# Side-chain changes in a minibinder against a DUF5615 domain-containing protein

The target was a DUF5615 domain-containing protein.

Target sequence: MKFLLDANLSPETADFLRRLFFDAKSLIEMGLGGLDDEEVIRLARKEGRAVITFDLDFGEIFYFSDPRQRGGAIVLRLEDQRVENVNAVLEAFLDRWKSKKNLKTLGRKLIILEQDRFRIIS

Starting binder sequence: QEEEEIRVGGLTMITGQDRLERHPIAIRLREALARSSGPLRRLTRRALFLFVAQGPREEALAQRVLALN

Predicted starting complex, target first:
């Protein structure tokens, strides 16, 4: 599963995901931190990546978008947004799906990821 | 309308998504969204998304928005 990290996430998290053997890119690393949500969705779809973001407004845009014209998305809803906590939450979530070989089924879904729970929205 | 929780690798999975989409509030919001325009449409769209995405804790906002429609 491939990821595109929105500009509101640290590039350190992209490095962390790559150390876990995921294909991850950061908009900050790409010099594209100025893209709006629609442009991010289009770029992610073009590259076959799921977006990771803190922005619930992105989630709303994604939810109402054409399912055939989008990848997946993970919206982080965390009170503690320090990189170490973000990395821990993402690792715990992704490790669960790795074990069950279900990562492919997440590729077009919207996920609301909280500290100790998550919700999958089709 | 209840949410179901399942523990998965140290995380709780909320699995009642289909029921939230079929919840009477979500149905009414979707119907209102189809008829709405302007700022009310934007508010109704957000209320529907928040209810589906964050569950019953958004019911108060959803009810207030339905009353405006």
């Amino acid at each position: 599963m491939k990821f595109l990290l929105d500009a509101n996430l640290s590039p350190e998290t992209a490095d962390f995901l790559r150390r876990l053997f995921f294909d991850a890119k950061s908009l900050i690393e790409m010099g594209l931190g100025g893209l709006d949500d629609e442009e991010v969705i289009r770029l992610a779809r073009k590259e076959g990546r799921a977006v990771i973001t803190f922005d619930l407004d992105f989630g709303e845009i994604f939810y109402f978008s054409d399912p055939r014209q989008r990848g997946g998305a993970i919206v982080l809803r965390l009170e503690d947004q320090r990189v170490e906590n973000v990395n821990a939450v993402l690792e715990a979530f992704l490790d669960r799906w790795k074990s069950k070989k279900n990562l492919k089924t997440l590729g077009r879904k919207l996920i609301i990821l909280e500290q100790d729970r998550f919700r999958i929205i089709s | 309308q209840e949410e179901e929780e399942i523990r998965v690798g140290g995380l709780t999975m909320i699995t009642g998504q289909d029921r939230l989409e079929r919840h009477p509030i979500a149905i009414r919001l979707r119907e209102a969204l189809a008829r709405s325009s302007g700022p009310l449409r934007r508010l109704t769209r957000r209320a529907l998304f928040l209810f589906v995405a964050q569950g019953p804790r958004e019911e108060a906002l959803a009810q207030r928005v339905l009353a405006l429609n």

All structures and binding changes were computed from predicted interfaces, and none was measured.

## Round 1

Arg30Gln/Arg46Glu/Val52Gly replaced binder residues in the second and third helices. Arg30 had hydrogen-bonded to target Tyr63, Val52 had rested against the same ring, and Arg46 had formed salt bridges with target Asp57 and Glu60. The variant greatly reduced predicted binding relative to the starting design, which remained the current lead. No reliable pose emerged. Charge repulsion at Glu46 may have contributed, as may helix destabilization by glycine.

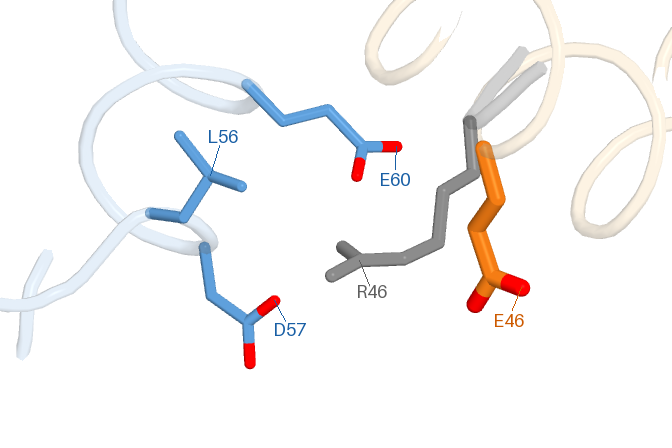
Arg46Glu, overlaid on the earlier pose, near target Leu56, Asp57 and Glu60, with the old side chain gray, the new one orange and target residues blue. Dashes in these pictures mark polar contacts in a single prediction; the description keeps to bonds found in a majority of the models.

## Round 2

Met13Phe/Arg45Asn/Phe49Trp altered the binder's second strand and third helix. Met13 had touched target Phe118, Arg45 had paired with target Glu60 and leaned on Phe64, and Phe49 had nestled among target Leu56, Gly59, Glu60, Tyr63 and Leu110. Predicted binding strength shrank sharply, and the binder could not be placed with confidence. Asparagine cannot form a salt bridge, and tryptophan may have crowded the pocket.

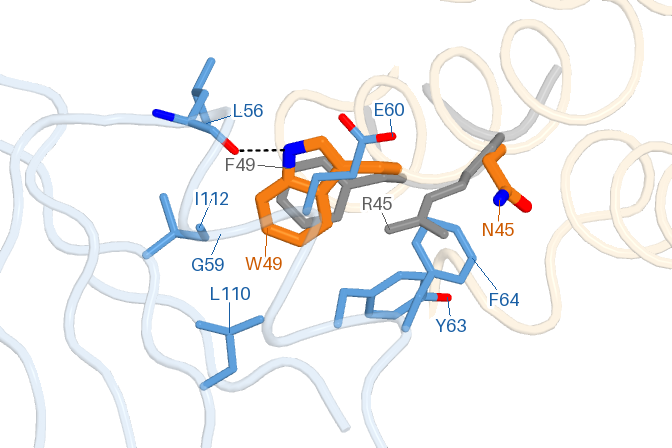
Phe49Trp and Arg45Asn with nearby target residues, including Leu56, Glu60, Tyr63 and Phe64.

## Round 3

Arg45Trp changed only the binder arginine that met target Glu60 and Phe64. Predicted affinity worsened greatly, and no dependable pose was found. Arginine probably suited this site because its flexible stem could lie against the aromatic ring while its charged tip reached the carboxylate.

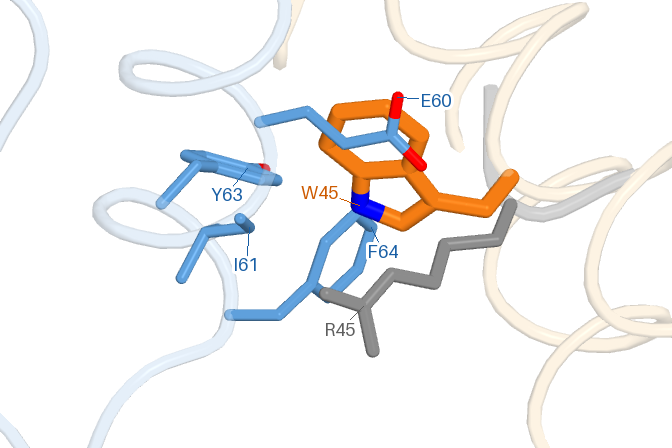
Arg45Trp, overlaid on the earlier pose, near target Glu60, Ile61, Tyr63 and Phe64.

## Round 4

Met13Phe alone replaced the binder methionine beside target Phe118. It did essentially nothing to predicted binding and was not kept. Phe13 touched target Ile120 as well as Phe118, so extra hydrophobic contact here apparently offered little. The loss in round 2 therefore more likely arose at positions 45 or 49.

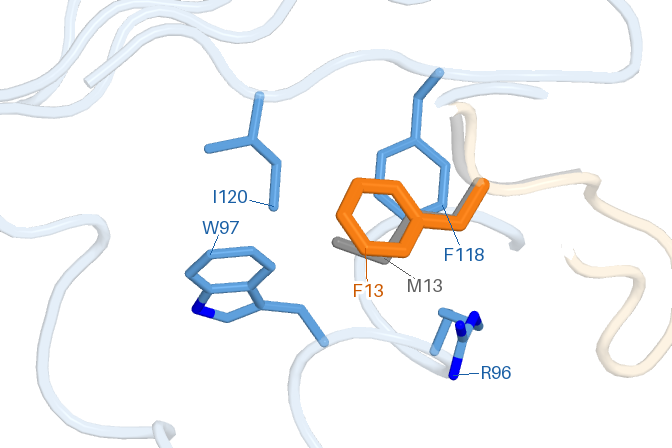
Met13Phe near target Arg96, Trp97, Phe118 and Ile120.

## Round 5

Glu3Thr changed a residue in the binder's N-terminal loop that had formed a salt bridge with target Arg119. Predicted binding strength persisted, and the current lead stood. Thr3 made no stable target contact, suggesting that the bridge was dispensable in this design.

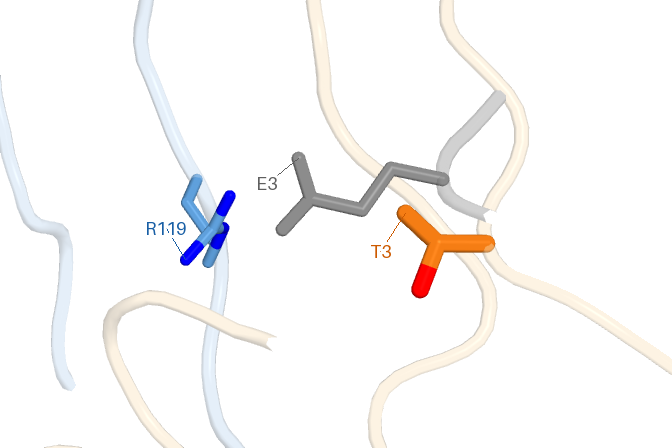
Glu3Thr near target Arg119.

## Round 6

Met13Leu/Ile14Met/Glu21Leu altered the binder's second strand and first helix. Met13 had touched target Phe118, Ile14 had contacted target Arg117 and Arg119 while pairing its backbone with Phe118, and Glu21 had hydrogen-bonded to target Tyr63. Modelled affinity worsened. Leu13 added contact with Ile120 and Met14 kept the earlier contacts, but Leu21 only grazed Tyr63. The lost hydrogen bond or the loss of strand-favoring isoleucine could have mattered, though neither was isolated.

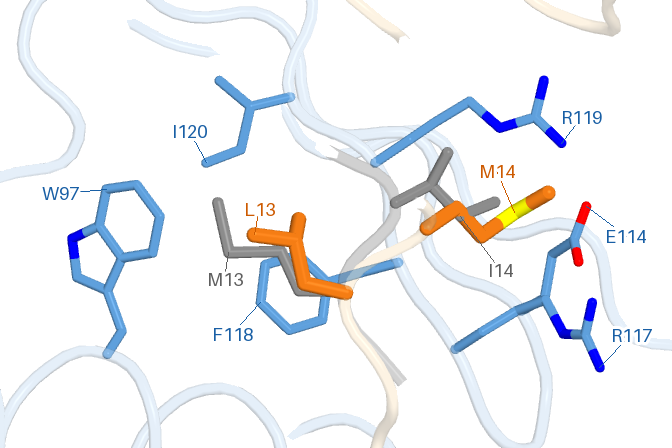
Ile14Met and Met13Leu near target residues including Arg117, Phe118, Arg119 and Ile120.

## Round 7

Glu5Asp/Leu33Phe/Arg46Gln replaced binder Glu5, which had no stable target contact, Leu33, which lay against target Phe64, and Arg46, which bridged target Asp57 and Glu60. The variant reduced predicted binding. Asp5 stayed unengaged, Phe33 still met Phe64, and Gln46 touched Glu60 without either salt bridge. The pose shifted, separating binder Glu3, Val8 and Leu11 from target Arg119, Arg96 and Phe93, respectively. As in round 1, losing the positive charge at position 46 was a plausible but unproven cause.

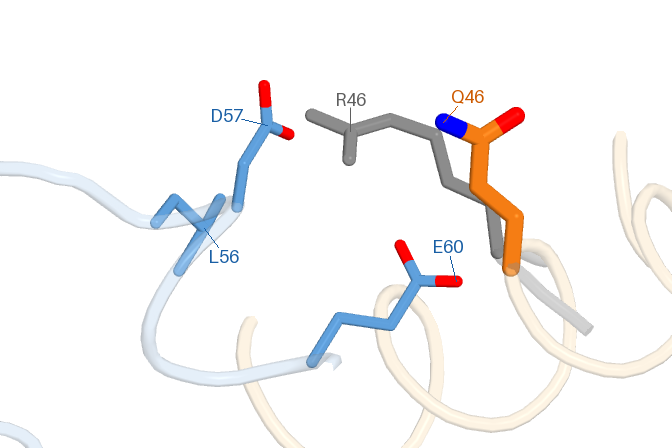
Arg46Gln near target Leu56, Asp57 and Glu60.

## Round 8

Phe49Leu changed the binder residue seated among target Leu56, Gly59, Glu60, Tyr63 and Leu110. Computed binding strength shrank. Leu49 no longer reached Leu110, and new contacts from binder Arg46 to target Leu56 and binder Leu48 to target Tyr63 did not compensate. Phenylalanine probably filled the pocket more completely.

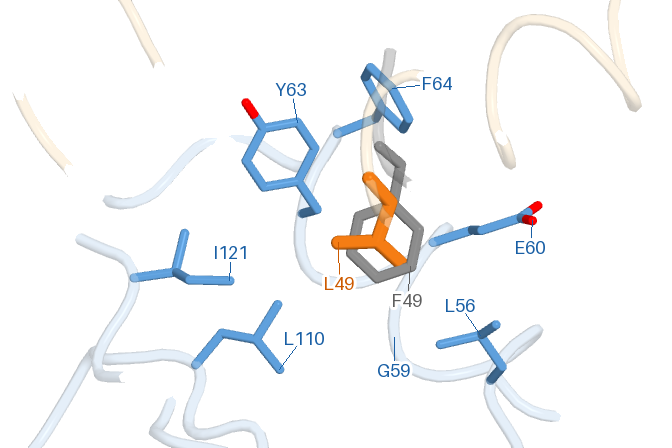
Phe49Leu near target residues including Leu56, Tyr63 and Leu110.

## Round 9

Met13Glu placed an acid at the binder strand position facing target Phe118. Predicted affinity improved, and the variant became the current lead. Glu13 kept the Phe118 contact and formed salt bridges with target Arg96 and Lys101. Complementing this basic patch seemed more useful than the hydrophobic bulk added in round 4.

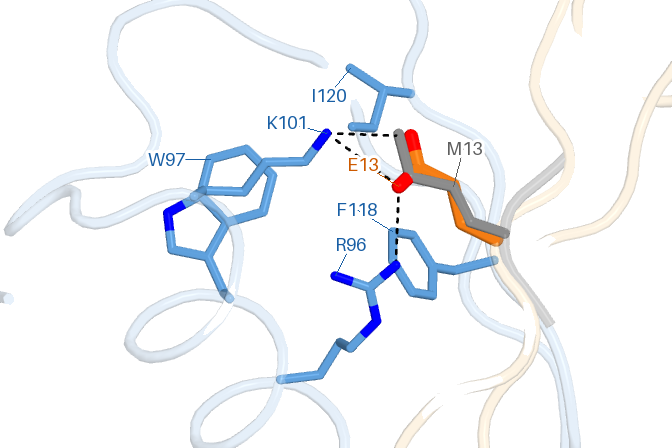
Met13Glu near target residues including Arg96, Lys101 and Phe118.

## Round 10

Gln63Arg changed a residue in the binder's fourth helix that had no lasting target contact. It left predicted binding essentially unchanged and was not adopted. Arg63 also stayed clear of the target, presumably leaving its charge without a partner there.

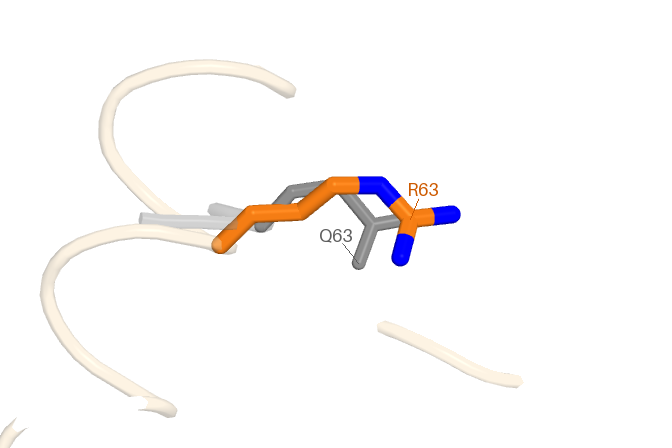
Gln63Arg, with no target residue close enough to be drawn.

## Round 11

Leu11Phe replaced a binder strand residue that, in the current lead, touched target Ala92, Phe93, Leu113, Asp116, Arg117 and Phe118. Predicted binding strength fell. Phe11 kept the same neighbors, and binder Glu5 gained a salt bridge with target Arg117, so the contacts did not explain the decline. The rigid ring may have fitted less comfortably than leucine.

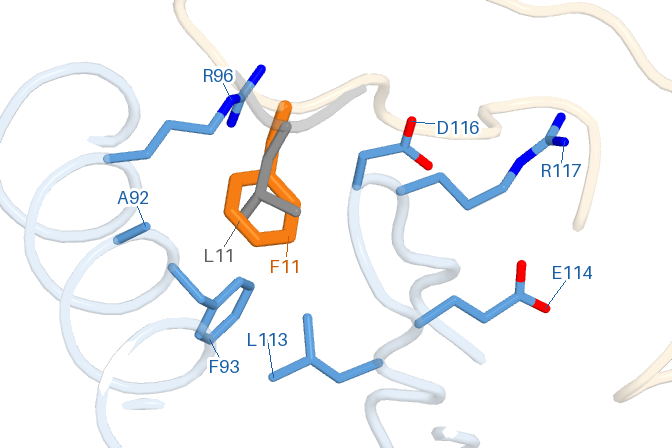
Leu11Phe near target residues including Ala92, Phe93 and Leu113.

## Round 12

Glu13Asp shortened the binder acid that paired with target Arg96 and Lys101 and touched Phe118. Modelled affinity was maintained, and the current lead kept Glu13. Asp13 still touched Phe118 but paired with target Lys100 instead. Binder Thr15 gained packing and a hydrogen bond with target Ile120, and binder Asp18 bridged to target Arg119, while binder Gln17 and Glu21 lost target Ile121 and Tyr63, respectively. The basic patch apparently accepted either acid.

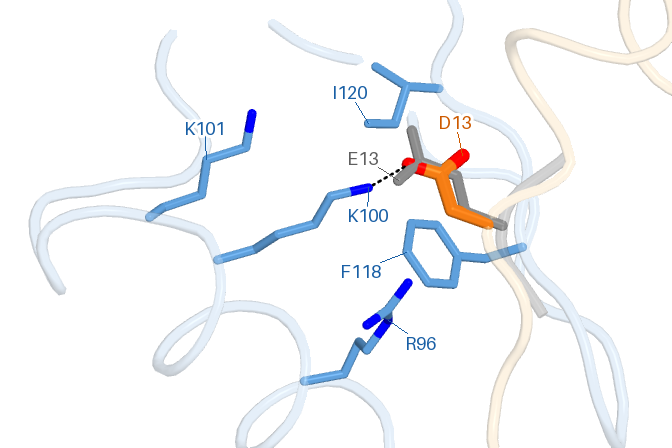
Glu13Asp near target residues including Arg96, Lys100, Lys101 and Phe118.

## Round 13

Arg30Ile replaced the residue in the binder's second helix that hydrogen-bonded to target Tyr63. It greatly reduced predicted binding and left no credible pose. Isoleucine is short, branched and unable to hydrogen-bond through its side chain, so this result, like round 1, was consistent with a need for arginine's reach and polar tip.

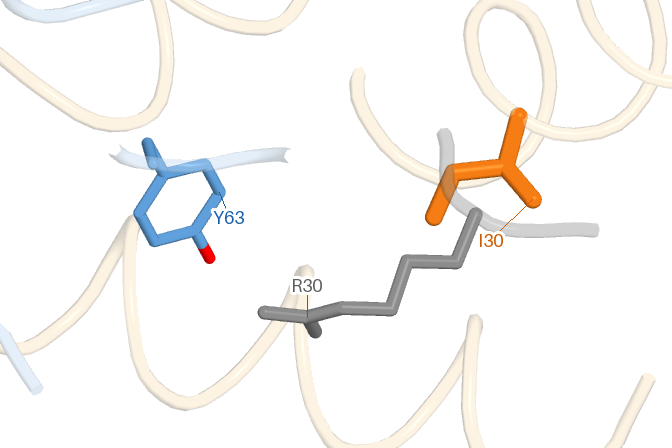
Arg30Ile, overlaid on the earlier pose, near target Tyr63.

## Round 14

Glu21Val/Arg45Met/Ala53Gln altered the binder's first and third helices. Glu21 had hydrogen-bonded to target Tyr63, Arg45 had engaged target Glu60 and Phe64, and Ala53 had touched target Ile112 while its backbone hydrogen-bonded to Arg119. Predicted binding strength declined. Val21 lost steady contact, Met45 retained only Phe64, and Gln53 preserved alanine's contacts. Binder Arg46 gained a backbone hydrogen bond with target Glu60, but binder Arg30 and Arg57 lost their bonds to target Tyr63 and Glu114. The combined loss of polar contacts probably explained the decline.

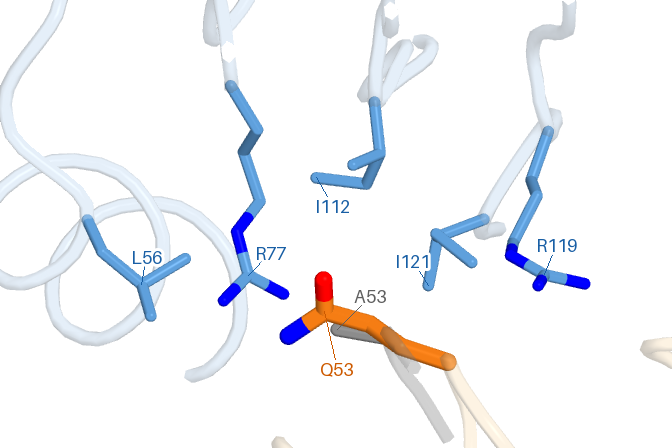
Ala53Gln near target residues including Leu56, Ile112 and Arg119.

## Round 15

Leu43Lys/Glu58Ala/Asn69Gln changed residues in the binder's third helix, fourth helix and C-terminus, none in steady contact with the target. Predicted affinity improved, and the variant became the current lead, carrying these changes along with Glu13. The new residues also lacked stable target contacts, so the interface offered no explanation. Effects on helix stability or overall charge were possible, and no single change could be credited.

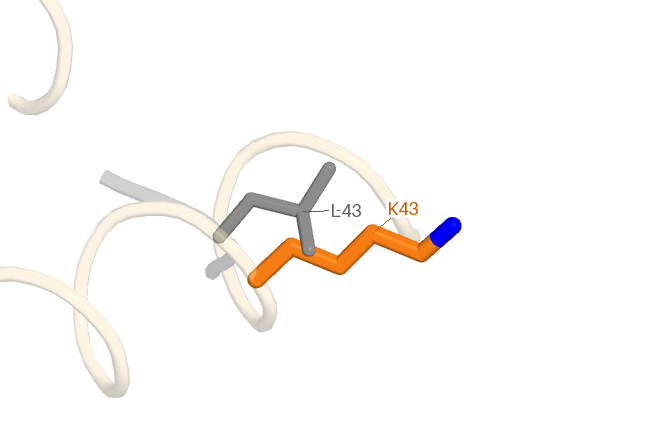
Leu43Lys, with no target residue close enough to be drawn.

## Round 16

Glu3Leu replaced the binder loop residue paired with target Arg119. It reduced predicted binding, and Leu3 only brushed Arg119. Because threonine had removed the same salt bridge without penalty, a hydrophobic side chain at this probably exposed site may have been the problem, although the two were tested on different leads.

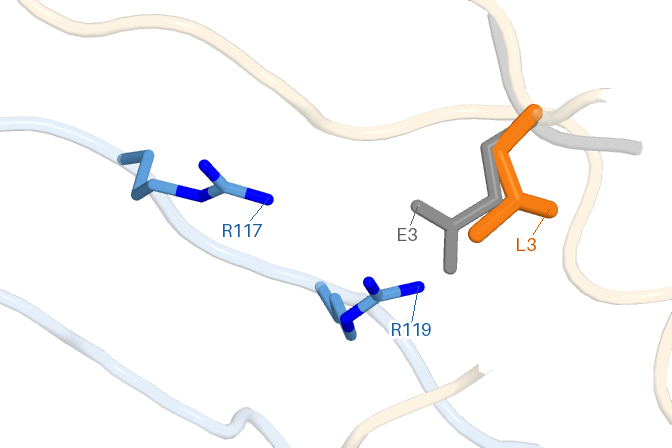
Glu3Leu near target Arg117 and Arg119.

## Round 17

Gln54Asp changed a residue in the binder's third helix that only skimmed target Leu56, Arg77 and Arg119. Predicted binding strength persisted, and the change was not kept. Asp54 formed a salt bridge with Arg77 but lay near the like-charged target Glu114, so attraction and repulsion may have cancelled.

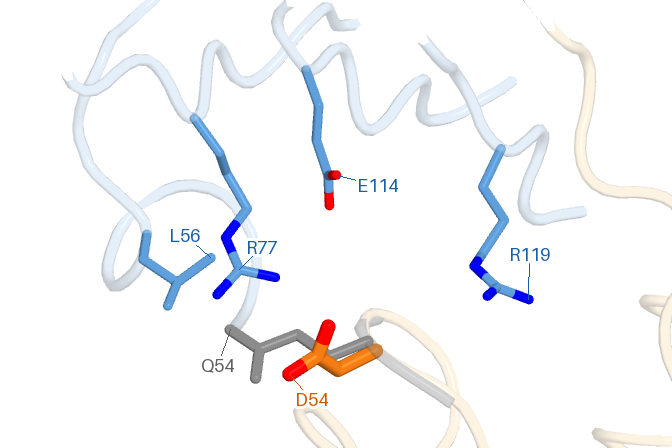
Gln54Asp near target Leu56, Arg77, Glu114 and Arg119.

## Final design and target preferences

The best design, from round 15, carried Met13Glu/Leu43Lys/Glu58Ala/Asn69Gln. It had a confidently modelled interface and was predicted to bind far better than the starting design.

Final binder sequence: QEEEEIRVGGLTEITGQDRLERHPIAIRLREALARSSGPLRRKTRRALFLFVAQGPRAEALAQRVLALQ

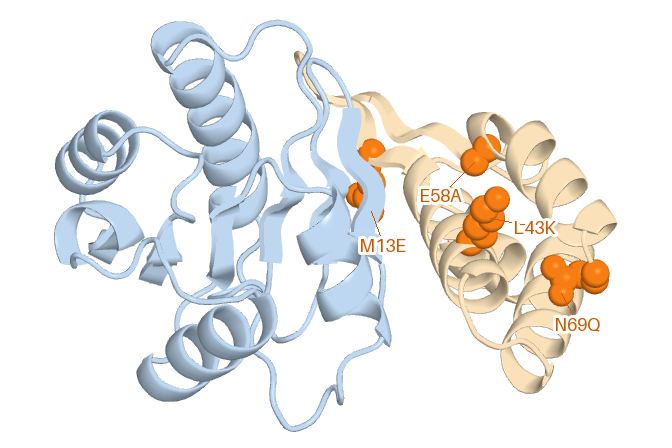
The final complex, with the target pale blue, the binder pale orange and side chains that differ from the start shown as orange spheres.

The predictions favored a binder that engaged two target surfaces. At the target's strand edge, binder Thr12 and Ile14 paired their backbones with target Asp116 and Phe118. Leucine was preferred to phenylalanine at binder position 11, beside target Ala92 and Phe93. Position 13 favored an acid facing the target's basic patch, and Glu13 paired with target Arg96 in the final model.

Along the target helix from Leu56 to Phe64, the predictions favored phenylalanine at binder position 49, reaching target Leu110, and arginine at positions 30 and 45, meeting target Tyr63 and Glu60. Binder Arg46, facing target Asp57 and Glu60, and Glu21, facing target Tyr63, also appeared worth keeping, although they were changed only in combinations.

The predictions argued against replacing those arginines with neutral or acidic residues, resizing Leu11 or Phe49, and placing leucine at binder position 3. Added charge gave no predicted gain where it lacked a target partner or sat beside a like charge.